# A minibinder against a Lacticaseibacillus exonuclease, mutation by mutation

The binder covers a helical patch of mixed hydrophobic and charged side chains, along with neighbouring loops and acidic residues. This surface belongs to a Lacticaseibacillus 3'-5' exonuclease related to the epsilon subunit of DNA polymerase III.

The target sequence, possibly one domain of the protein: MKEYVIMDTEFNSTSNRAIQISAVRIRDGLHIADQFNRFIPSPDKFDQLHIIRTSNMRYSDYLALPSLQQTVRDYVAWMRTTIDIVGWSIEGDAGRIRETFKKGSHGIPKNWKFIDIADIVEKRYSFNATPPLQGLANVLGIPVNRTHNALDDCLRTFGVIKALESRDGKLF

The starting design, a 67-residue minibinder: MKLLRRLYRKVKKIMPPDKFEEVKENFNYVVKEQDEELIELMEENLIKIGKLYASGQGDKVYFFKRK

Predicted complex (target, then binder):
Amino acid sequence: MKEYVIMDTEFNSTSNRAIQISAVRIRDGLHIADQFNRFIPSPDKFDQLHIIRTSNMRYSDYLALPSLQQTVRDYVAWMRTTIDIVGWSIEGDAGRIRETFKKGSHGIPKNWKFIDIADIVEKRYSFNATPPLQGLANVLGIPVNRTHNALDDCLRTFGVIKALESRDGKLF
Amino acid sequence: MKLLRRLYRKVKKIMPPDKFEEVKENFNYVVKEQDEELIELMEENLIKIGKLYASGQGDKVYFFKRK
């Protein structure tokens, strides 16, 4: 695969609405060429504190965040010609991604291909269940200490892909 | 700041310890920043949590999805 995007999202567990969309563009399977990282404002006060704390933005920066609708439009534009979207357990997020796009008044481009890399890894290595990303990353010696941050999870996913492909060849 | 700390202590007593971690992280962040708008936001959050637990609706206090 010459070019693909690794995508991850943070969701409110009750509304299934994204509060962060993160992605990194991988070129030649070797390096991050570009990234997208947006926090999305929410009417829920629990979300607002979580967003401000995990991003370390000022409250004034939070108030200036683009809307969900604008963020979805910007993400689609940022994808440009890239259509392969890789994510750890992204199939489990499919409904939440659809709900986020619906609330953003934007269709999911029909040519986008979602690739669940956790499912591929599970099958390739005969795991009995989908391995947790953090657990596999730890076994592979990938030192990522932060949690609840979608960009960090994109980077962690890329680290896992690189480590496994260096050992065993292309995964997808 | 006195109201914030009183509300925090009240919520700490009523929430299960494992569920309290997000509240603790938010509180510590707000105390460090000392931004009036963040203090007010945290107070609103603590009041809401307290009311939900007092009415037996603690299950409506949610946490963010983990991978």

Binder helices 2 and 3 lie against target residues F46, L49, I52 and R53, while the binder's C-terminal loop runs past target residues F11 to T14. All structures and binding effects described here are predicted by computer, and none is measured. Each round mutates the baseline, meaning the best design so far, and is compared with it.

## N26W

What happens when a small polar residue in binder helix 2 becomes tryptophan?

N26W scores far below the baseline and is dropped. Binder N26 rests against target L49 and hydrogen-bonds to target R53. The mutant has no reliably predicted placement, so its contacts are unknown, but the bulky ring probably cannot fit where the small amide does.

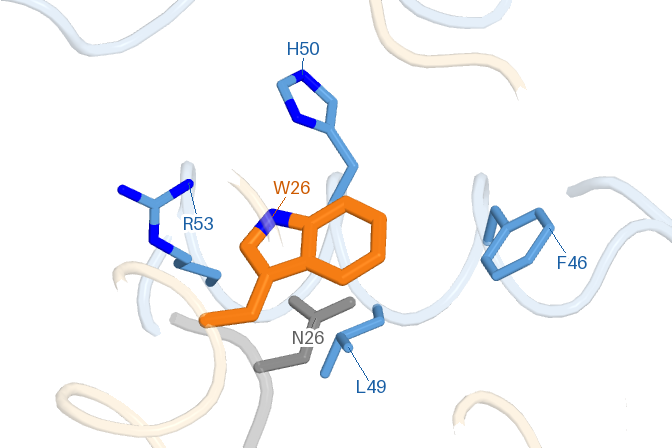
N26W, with the old side chain in gray, the new one in orange, and target F46, L49, H50 and R53 in blue. Dashes in these pictures mark polar contacts in a single prediction; the discussion ignores those that don't recur across predictions.

## E22W

How does tryptophan fare one turn earlier in the same helix?

Computed binding goes down sharply with E22W, and the baseline stays. Binder E22 forms a hydrogen bond with target H50 and a salt bridge with target R53. The model cannot place the mutant with confidence. Tryptophan has no negative charge to offer the arginine, and its size may add to the problem.

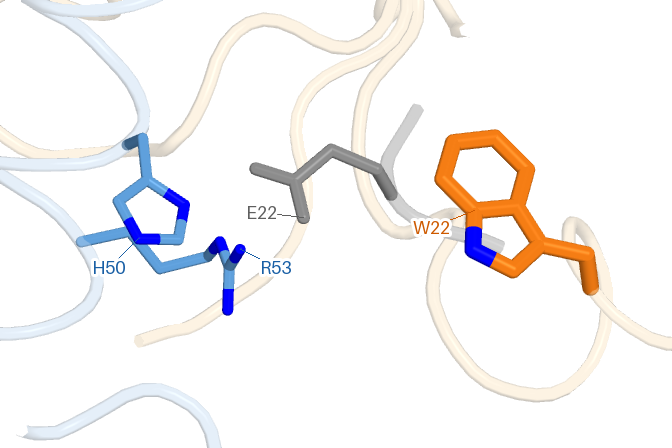
E22W laid onto the baseline's pose, with target H50 and R53.

## F63I

Does it matter which hydrophobic residue occupies position 63 of the binder's loop?

By the model, F63I is far less likely to bind, so it is set aside. Binder F63 hydrogen-bonds to target S13 through its backbone, which isoleucine could also do, yet no dependable complex emerges. That contact does not explain the loss. Perhaps a side chain that branches close to the backbone favors a different loop shape.

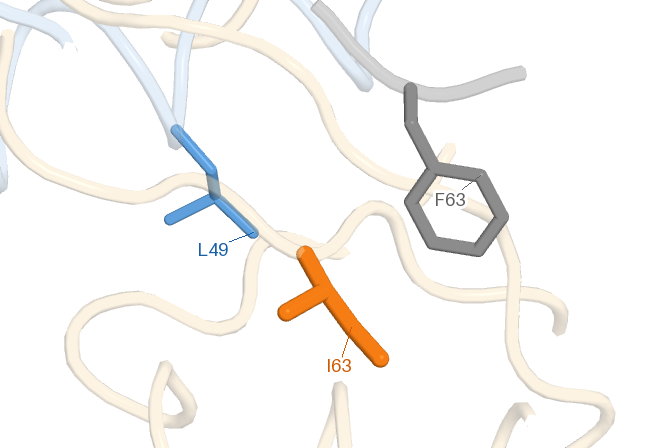
F63I laid onto the baseline's pose, with target L49.

## I49E

What follows from exchanging an isoleucine in binder helix 3 for glutamate?

I49E scores far below the baseline and is not kept. Binder I49 sits against the ring of target F46, while the mutant's position on the target is uncertain. A likely reason is that a carboxylate pays heavily for leaving water to lie on a nonpolar surface.

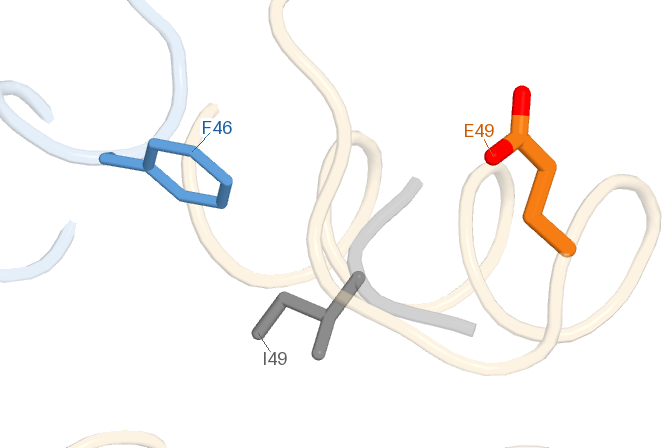
I49E laid onto the baseline's pose, with target F46.

## R66D

What does reversing a charge near the end of the binder's loop do?

R66D leaves computed binding about level, and the baseline is unchanged. Binder R66 has no consistent partner here, and D66 only grazes target H148. Nearby, binder F63 gains a backbone-to-backbone hydrogen bond with target S13, and binder F64 meets target H148, without evident benefit. Position 66 appears to contribute little in this design.

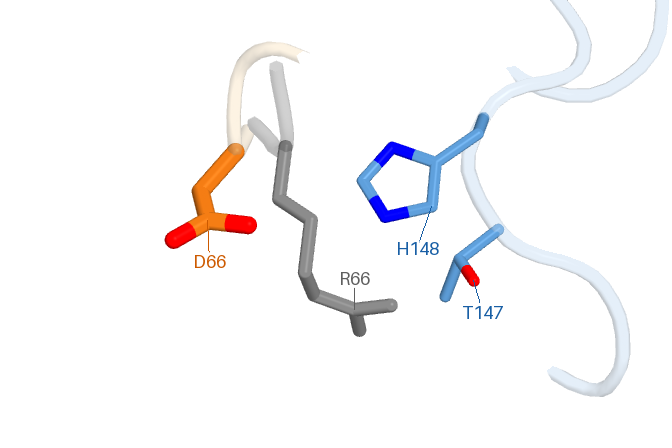
R66D, with target T147 and H148.

## E22Y+K67L

What if charged residues in binder helix 2 and at the loop's end both become neutral?

Computed binding goes down steeply with E22Y+K67L, and neither mutation is kept. In the baseline, binder E22 engages target H50 and R53, while binder K67 forms salt bridges with target D8 and D93. Neither replacement can form a salt bridge, and the mutant has no trustworthy docked arrangement. Lost charge pairing is a plausible cause, though the blame cannot be divided.

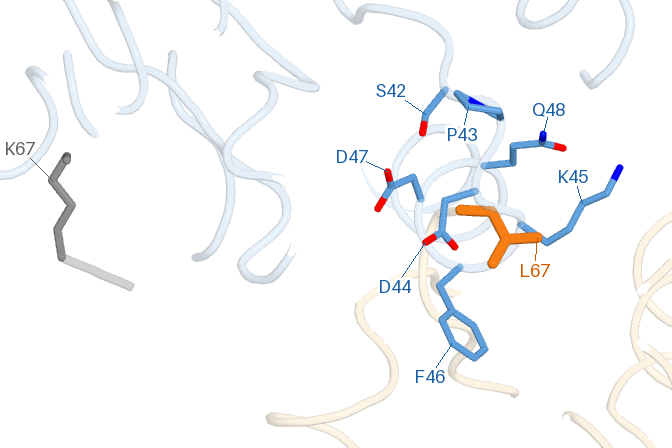
K67L in the variant laid onto the baseline's pose, with target residues S42 through Q48.

## E25Y+F64S

How does the binder respond to gaining a ring in helix 2 and giving one up in the loop?

E25Y+F64S scores below the baseline and is discarded. Binder Y25 still leans on target R53 but lacks the salt bridge of E25. Binder F64 nestles among target F11, N12, I19, D47 and H50, whereas S64 hydrogen-bonds to target E10 and H50 and, through its backbone, H148. Binder R66 also comes against target T147. These additions apparently fail to repay what is lost, although either mutation could be responsible.

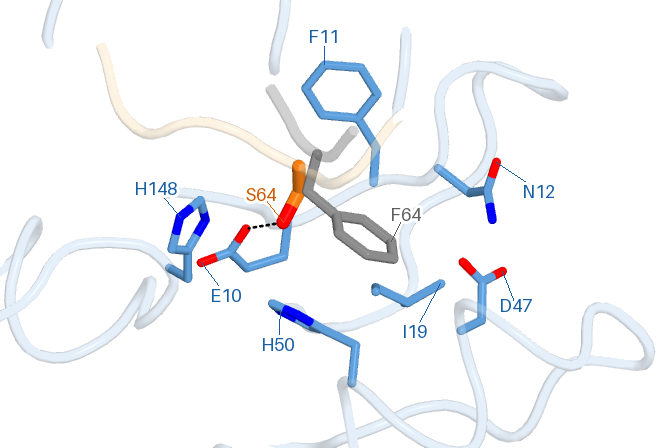
F64S, with target E10, F11, N12, I19, D47, H50 and H148.

## Y29P+E44K

What comes of a proline in binder helix 2 together with a charge reversal in helix 3?

Y29P+E44K is much less likely to bind, by the model, and the baseline holds. Binder Y29 lies against target R53 and hydrogen-bonds to target N56, while binder E44 just brushes target K45. No reliable complex is predicted for the mutant. Proline may disrupt the helix, and the new lysine may repel target K45, but this round cannot separate the two.

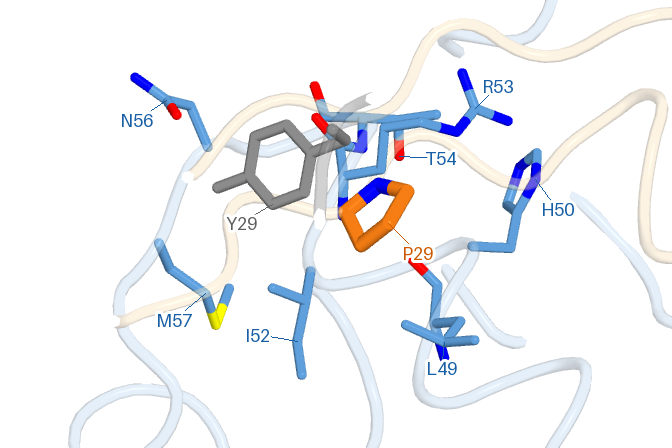
Y29P in the variant laid onto the baseline's pose, with target L49, H50, I52, R53, T54, N56 and M57.

## Y62K

What is the effect of lysine in place of the tyrosine in the binder's loop?

Computed binding goes up, and Y62K becomes the baseline. Binder Y62 touches target N12 and T14 and hydrogen-bonds to target D44. K62 stays against N12 and T14, reaches target F46 and forms a salt bridge with D44. A flexible, positively charged side chain plausibly suits this acidic partner better. Elsewhere, binder E44 settles against target K45, and binder F63 gains packing and a backbone-to-backbone hydrogen bond with target S13.

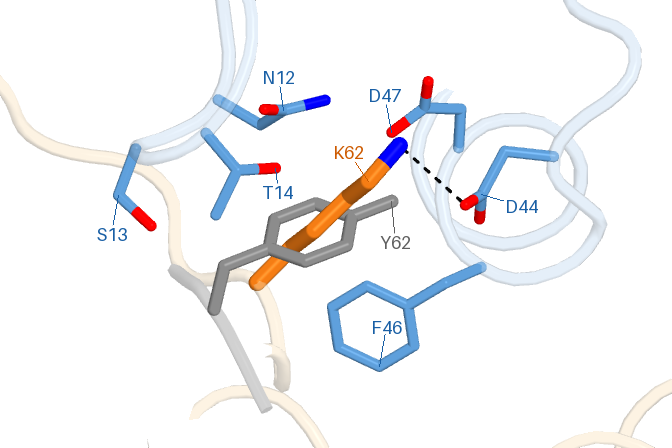
Y62K, with target N12, S13, T14, D44, F46 and D47.

## E25D

Does shortening an acidic side chain in binder helix 2 make a difference?

E25D scores about the same as the baseline and is not adopted. Like E25, binder D25 lies against target R53 and forms a salt bridge with it. The long, flexible arginine can presumably accommodate either length.

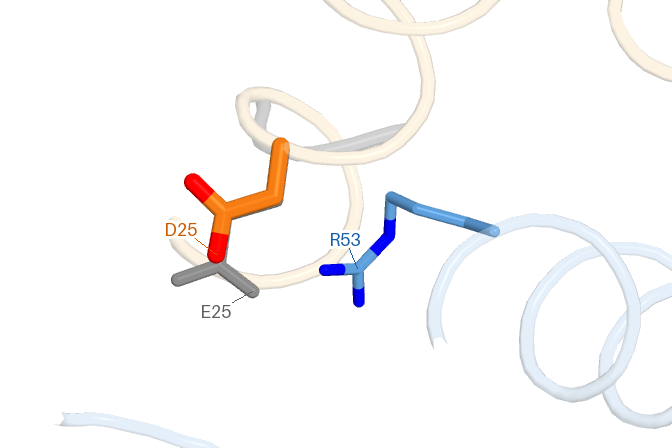
E25D, with target R53.

## Y29F

What happens when the tyrosine at position 29 of binder helix 2 has its hydroxyl removed?

Y29F is about as likely to bind as the baseline, by the model, so tyrosine stays. Binder F29 gives up the hydrogen bond to target N56, remains against target R53 and also touches target I52. Either the hydrogen bond is worth little or the nonpolar contact offsets its loss.

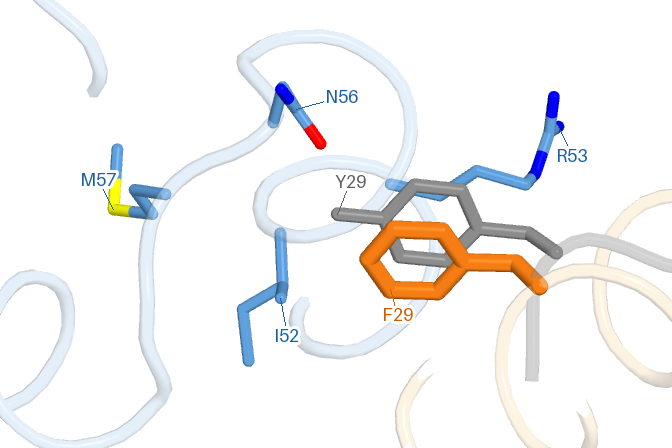
Y29F, with target I52, R53, N56 and M57.

## E22P

How does proline compare with glutamate at position 22 of binder helix 2?

E22P scores far below the baseline and is rejected. In this baseline, binder E22 touches target F46 as well as bonding to target H50 and R53. The mutant cannot be placed reliably. Proline may disturb the helix, but the large drops with E22W and E22Y+K67L suggest a shared cause in the missing carboxylate.

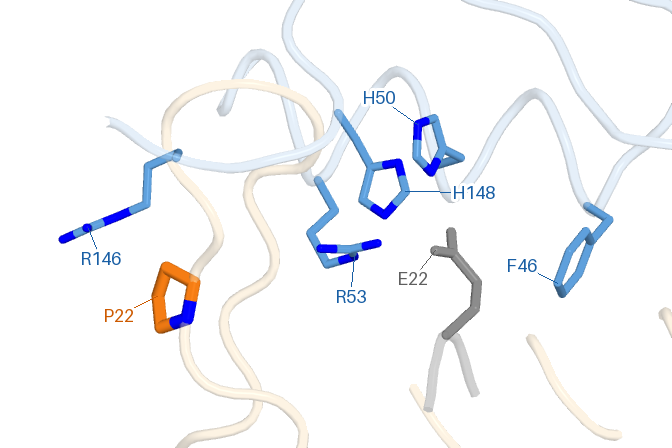
E22P laid onto the baseline's pose, with target F46, H50, R53, R146 and H148.

## E25Q

What if position 25 in binder helix 2 keeps its length but becomes neutral?

Computed binding holds roughly steady with E25Q, and the baseline keeps glutamate. Binder Q25 still rests on target R53, with a hydrogen bond replacing the salt bridge. Taken with E25D, this suggests that a polar partner for the arginine is enough here, charged or not.

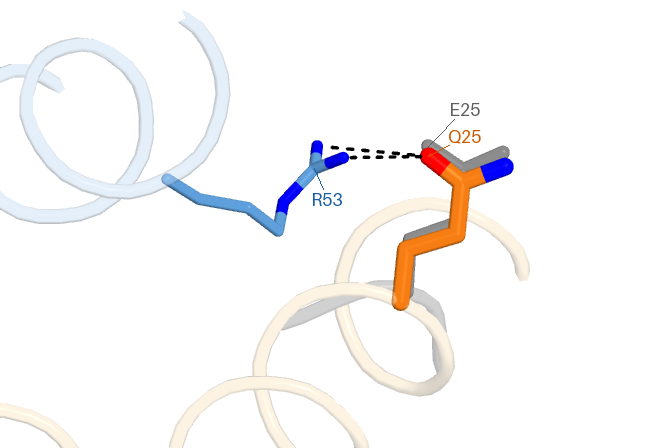
E25Q, with target R53.

## K65T

What does threonine do in place of lysine at position 65 of the binder's loop?

K65T is less likely to bind, by the model, and is left behind. Binder K65 only skims target E10 and H148, and T65 makes similarly faint contact with target E10 and F11. These contacts do not explain the drop. Longer-range attraction to the target's acidic residues, or a change in loop shape, might be involved.

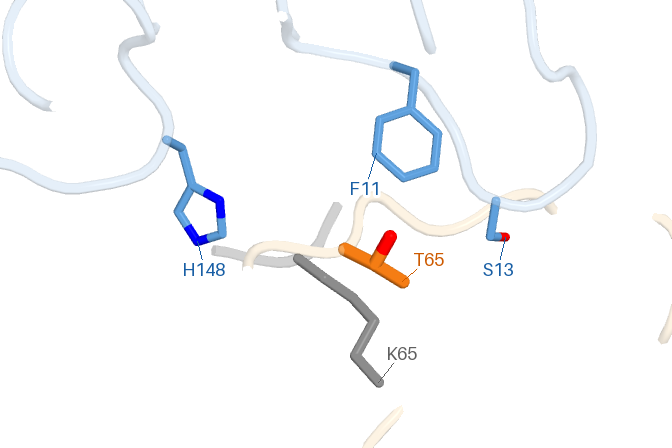
K65T, with target F11, S13 and H148.

## F63Y

What results from adding a hydroxyl to the ring at position 63 of the binder's loop?

F63Y scores above the baseline and is carried forward with Y62K. Binder Y63 keeps the packing and backbone hydrogen bonds that F63 makes with target S13, and neighbouring binder F64 gains a backbone hydrogen bond to target H148. The hydroxyl has no evident target partner, so the benefit may be indirect. Together with F63I, the result suggests that an aromatic ring here helps position the loop.

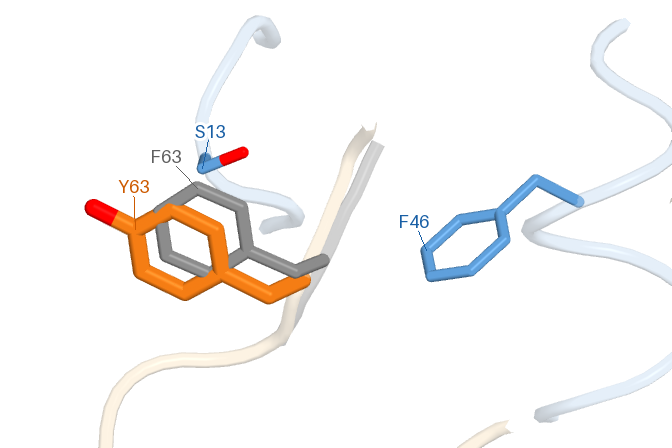
F63Y, with target S13 and F46.

## E40K+F64Y

How does a charge reversal in binder helix 3 combine with tyrosine at loop position 64?

Computed binding goes up with E40K+F64Y, and both mutations join the baseline. Binder position 40 has no persistent target contact before or after. Binder Y64 remains among target F11, N12, I19 and H50 and keeps the backbone hydrogen bond to target H148. It trades packing against target E10, F46 and H148 for hydrogen bonds to the side chain of target D47 and the backbones of F46 and D47.

Binder E22 also gains packing against target H50, as do binder N45 and K48 against target F46. A ring anchored by its hydroxyl is an appealing explanation, but neither mutation is tested alone, and K40 could help through overall charge.

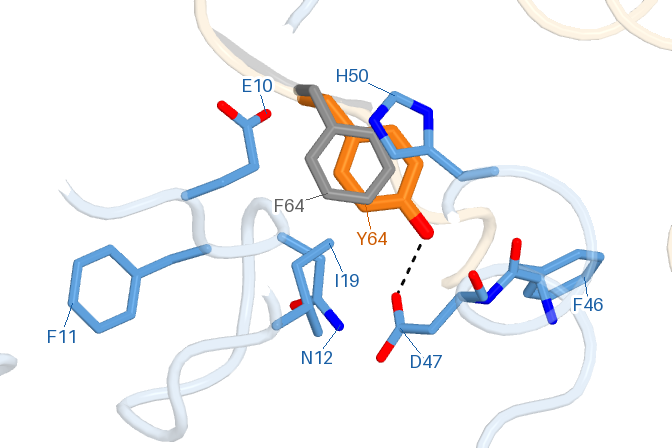
F64Y, with target E10, F11, N12, I19, F46, D47 and H50.

## Y64S

What does serine do at position 64 of the binder's loop when it is the only mutation?

Y64S scores far below the baseline, which keeps its tyrosine. Binder S64 scarcely reaches target E10, F11, N12 and H50, and the packing and hydrogen bonds of Y64 disappear. Elsewhere, binder N26 parts from target L49, binder Y29 parts from target I52, and binder K62 loses a hydrogen bond to target T14, although binder N45 gains contact with L49. Serine seems too small to fill this site, which also fits the drop with E25Y+F64S.

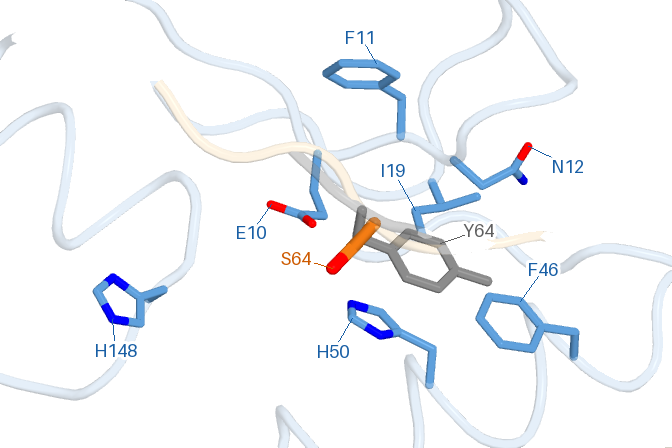
Y64S, with target E10, F11, N12, I19, F46, H50 and H148.

## E40K+Y62K+F63Y+F64Y

The best design of the series carries these four mutations. It scores far above the start, and its interface is predicted with confidence.

Its sequence: MKLLRRLYRKVKKIMPPDKFEEVKENFNYVVKEQDEELIKLMEENLIKIGKLYASGQGDKVKYYKRK

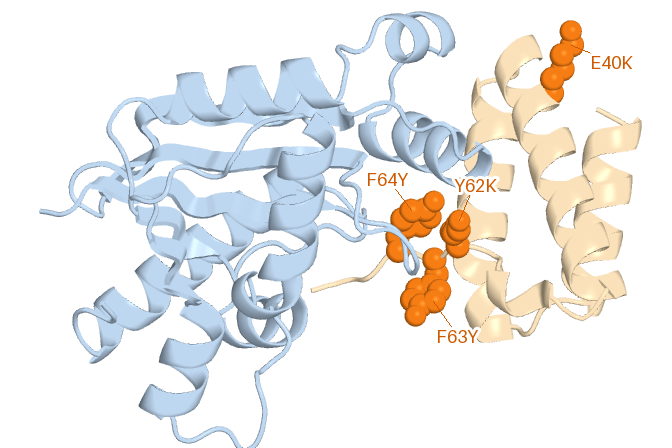
The whole final complex, with the target in pale blue, the binder in pale orange and the side chains that differ from the start as orange spheres.

## What this target wants from a binder

In helix 2, the predictions favor glutamate at binder position 22, facing target H50 and R53, and the small amide of N26 beside target L49 and R53. Position 25 accepts glutamate, aspartate or glutamine, and position 29 accepts tyrosine or phenylalanine.

In helix 3, they favor a hydrophobic side chain at position 49, against target F46. Binder L38, L41 and M42 cover the patch around target L49 and I52 in the model, and binder N45 bonds to the target's backbone, though no round tests these positions.

In the loop, they favor lysine at 62 beside target D44, tyrosine at 63 along target S13, and an aromatic ring at 64, with tyrosine scoring best in the company of K40. Lysine is preferred to threonine at 65 for unclear reasons. Binder K67 pairs with target D8 and D93, although its contribution is never isolated.

The predictions argue against tryptophan at 22 or 26, proline in helix 2, an acid at 49, isoleucine at 63 and serine at 64.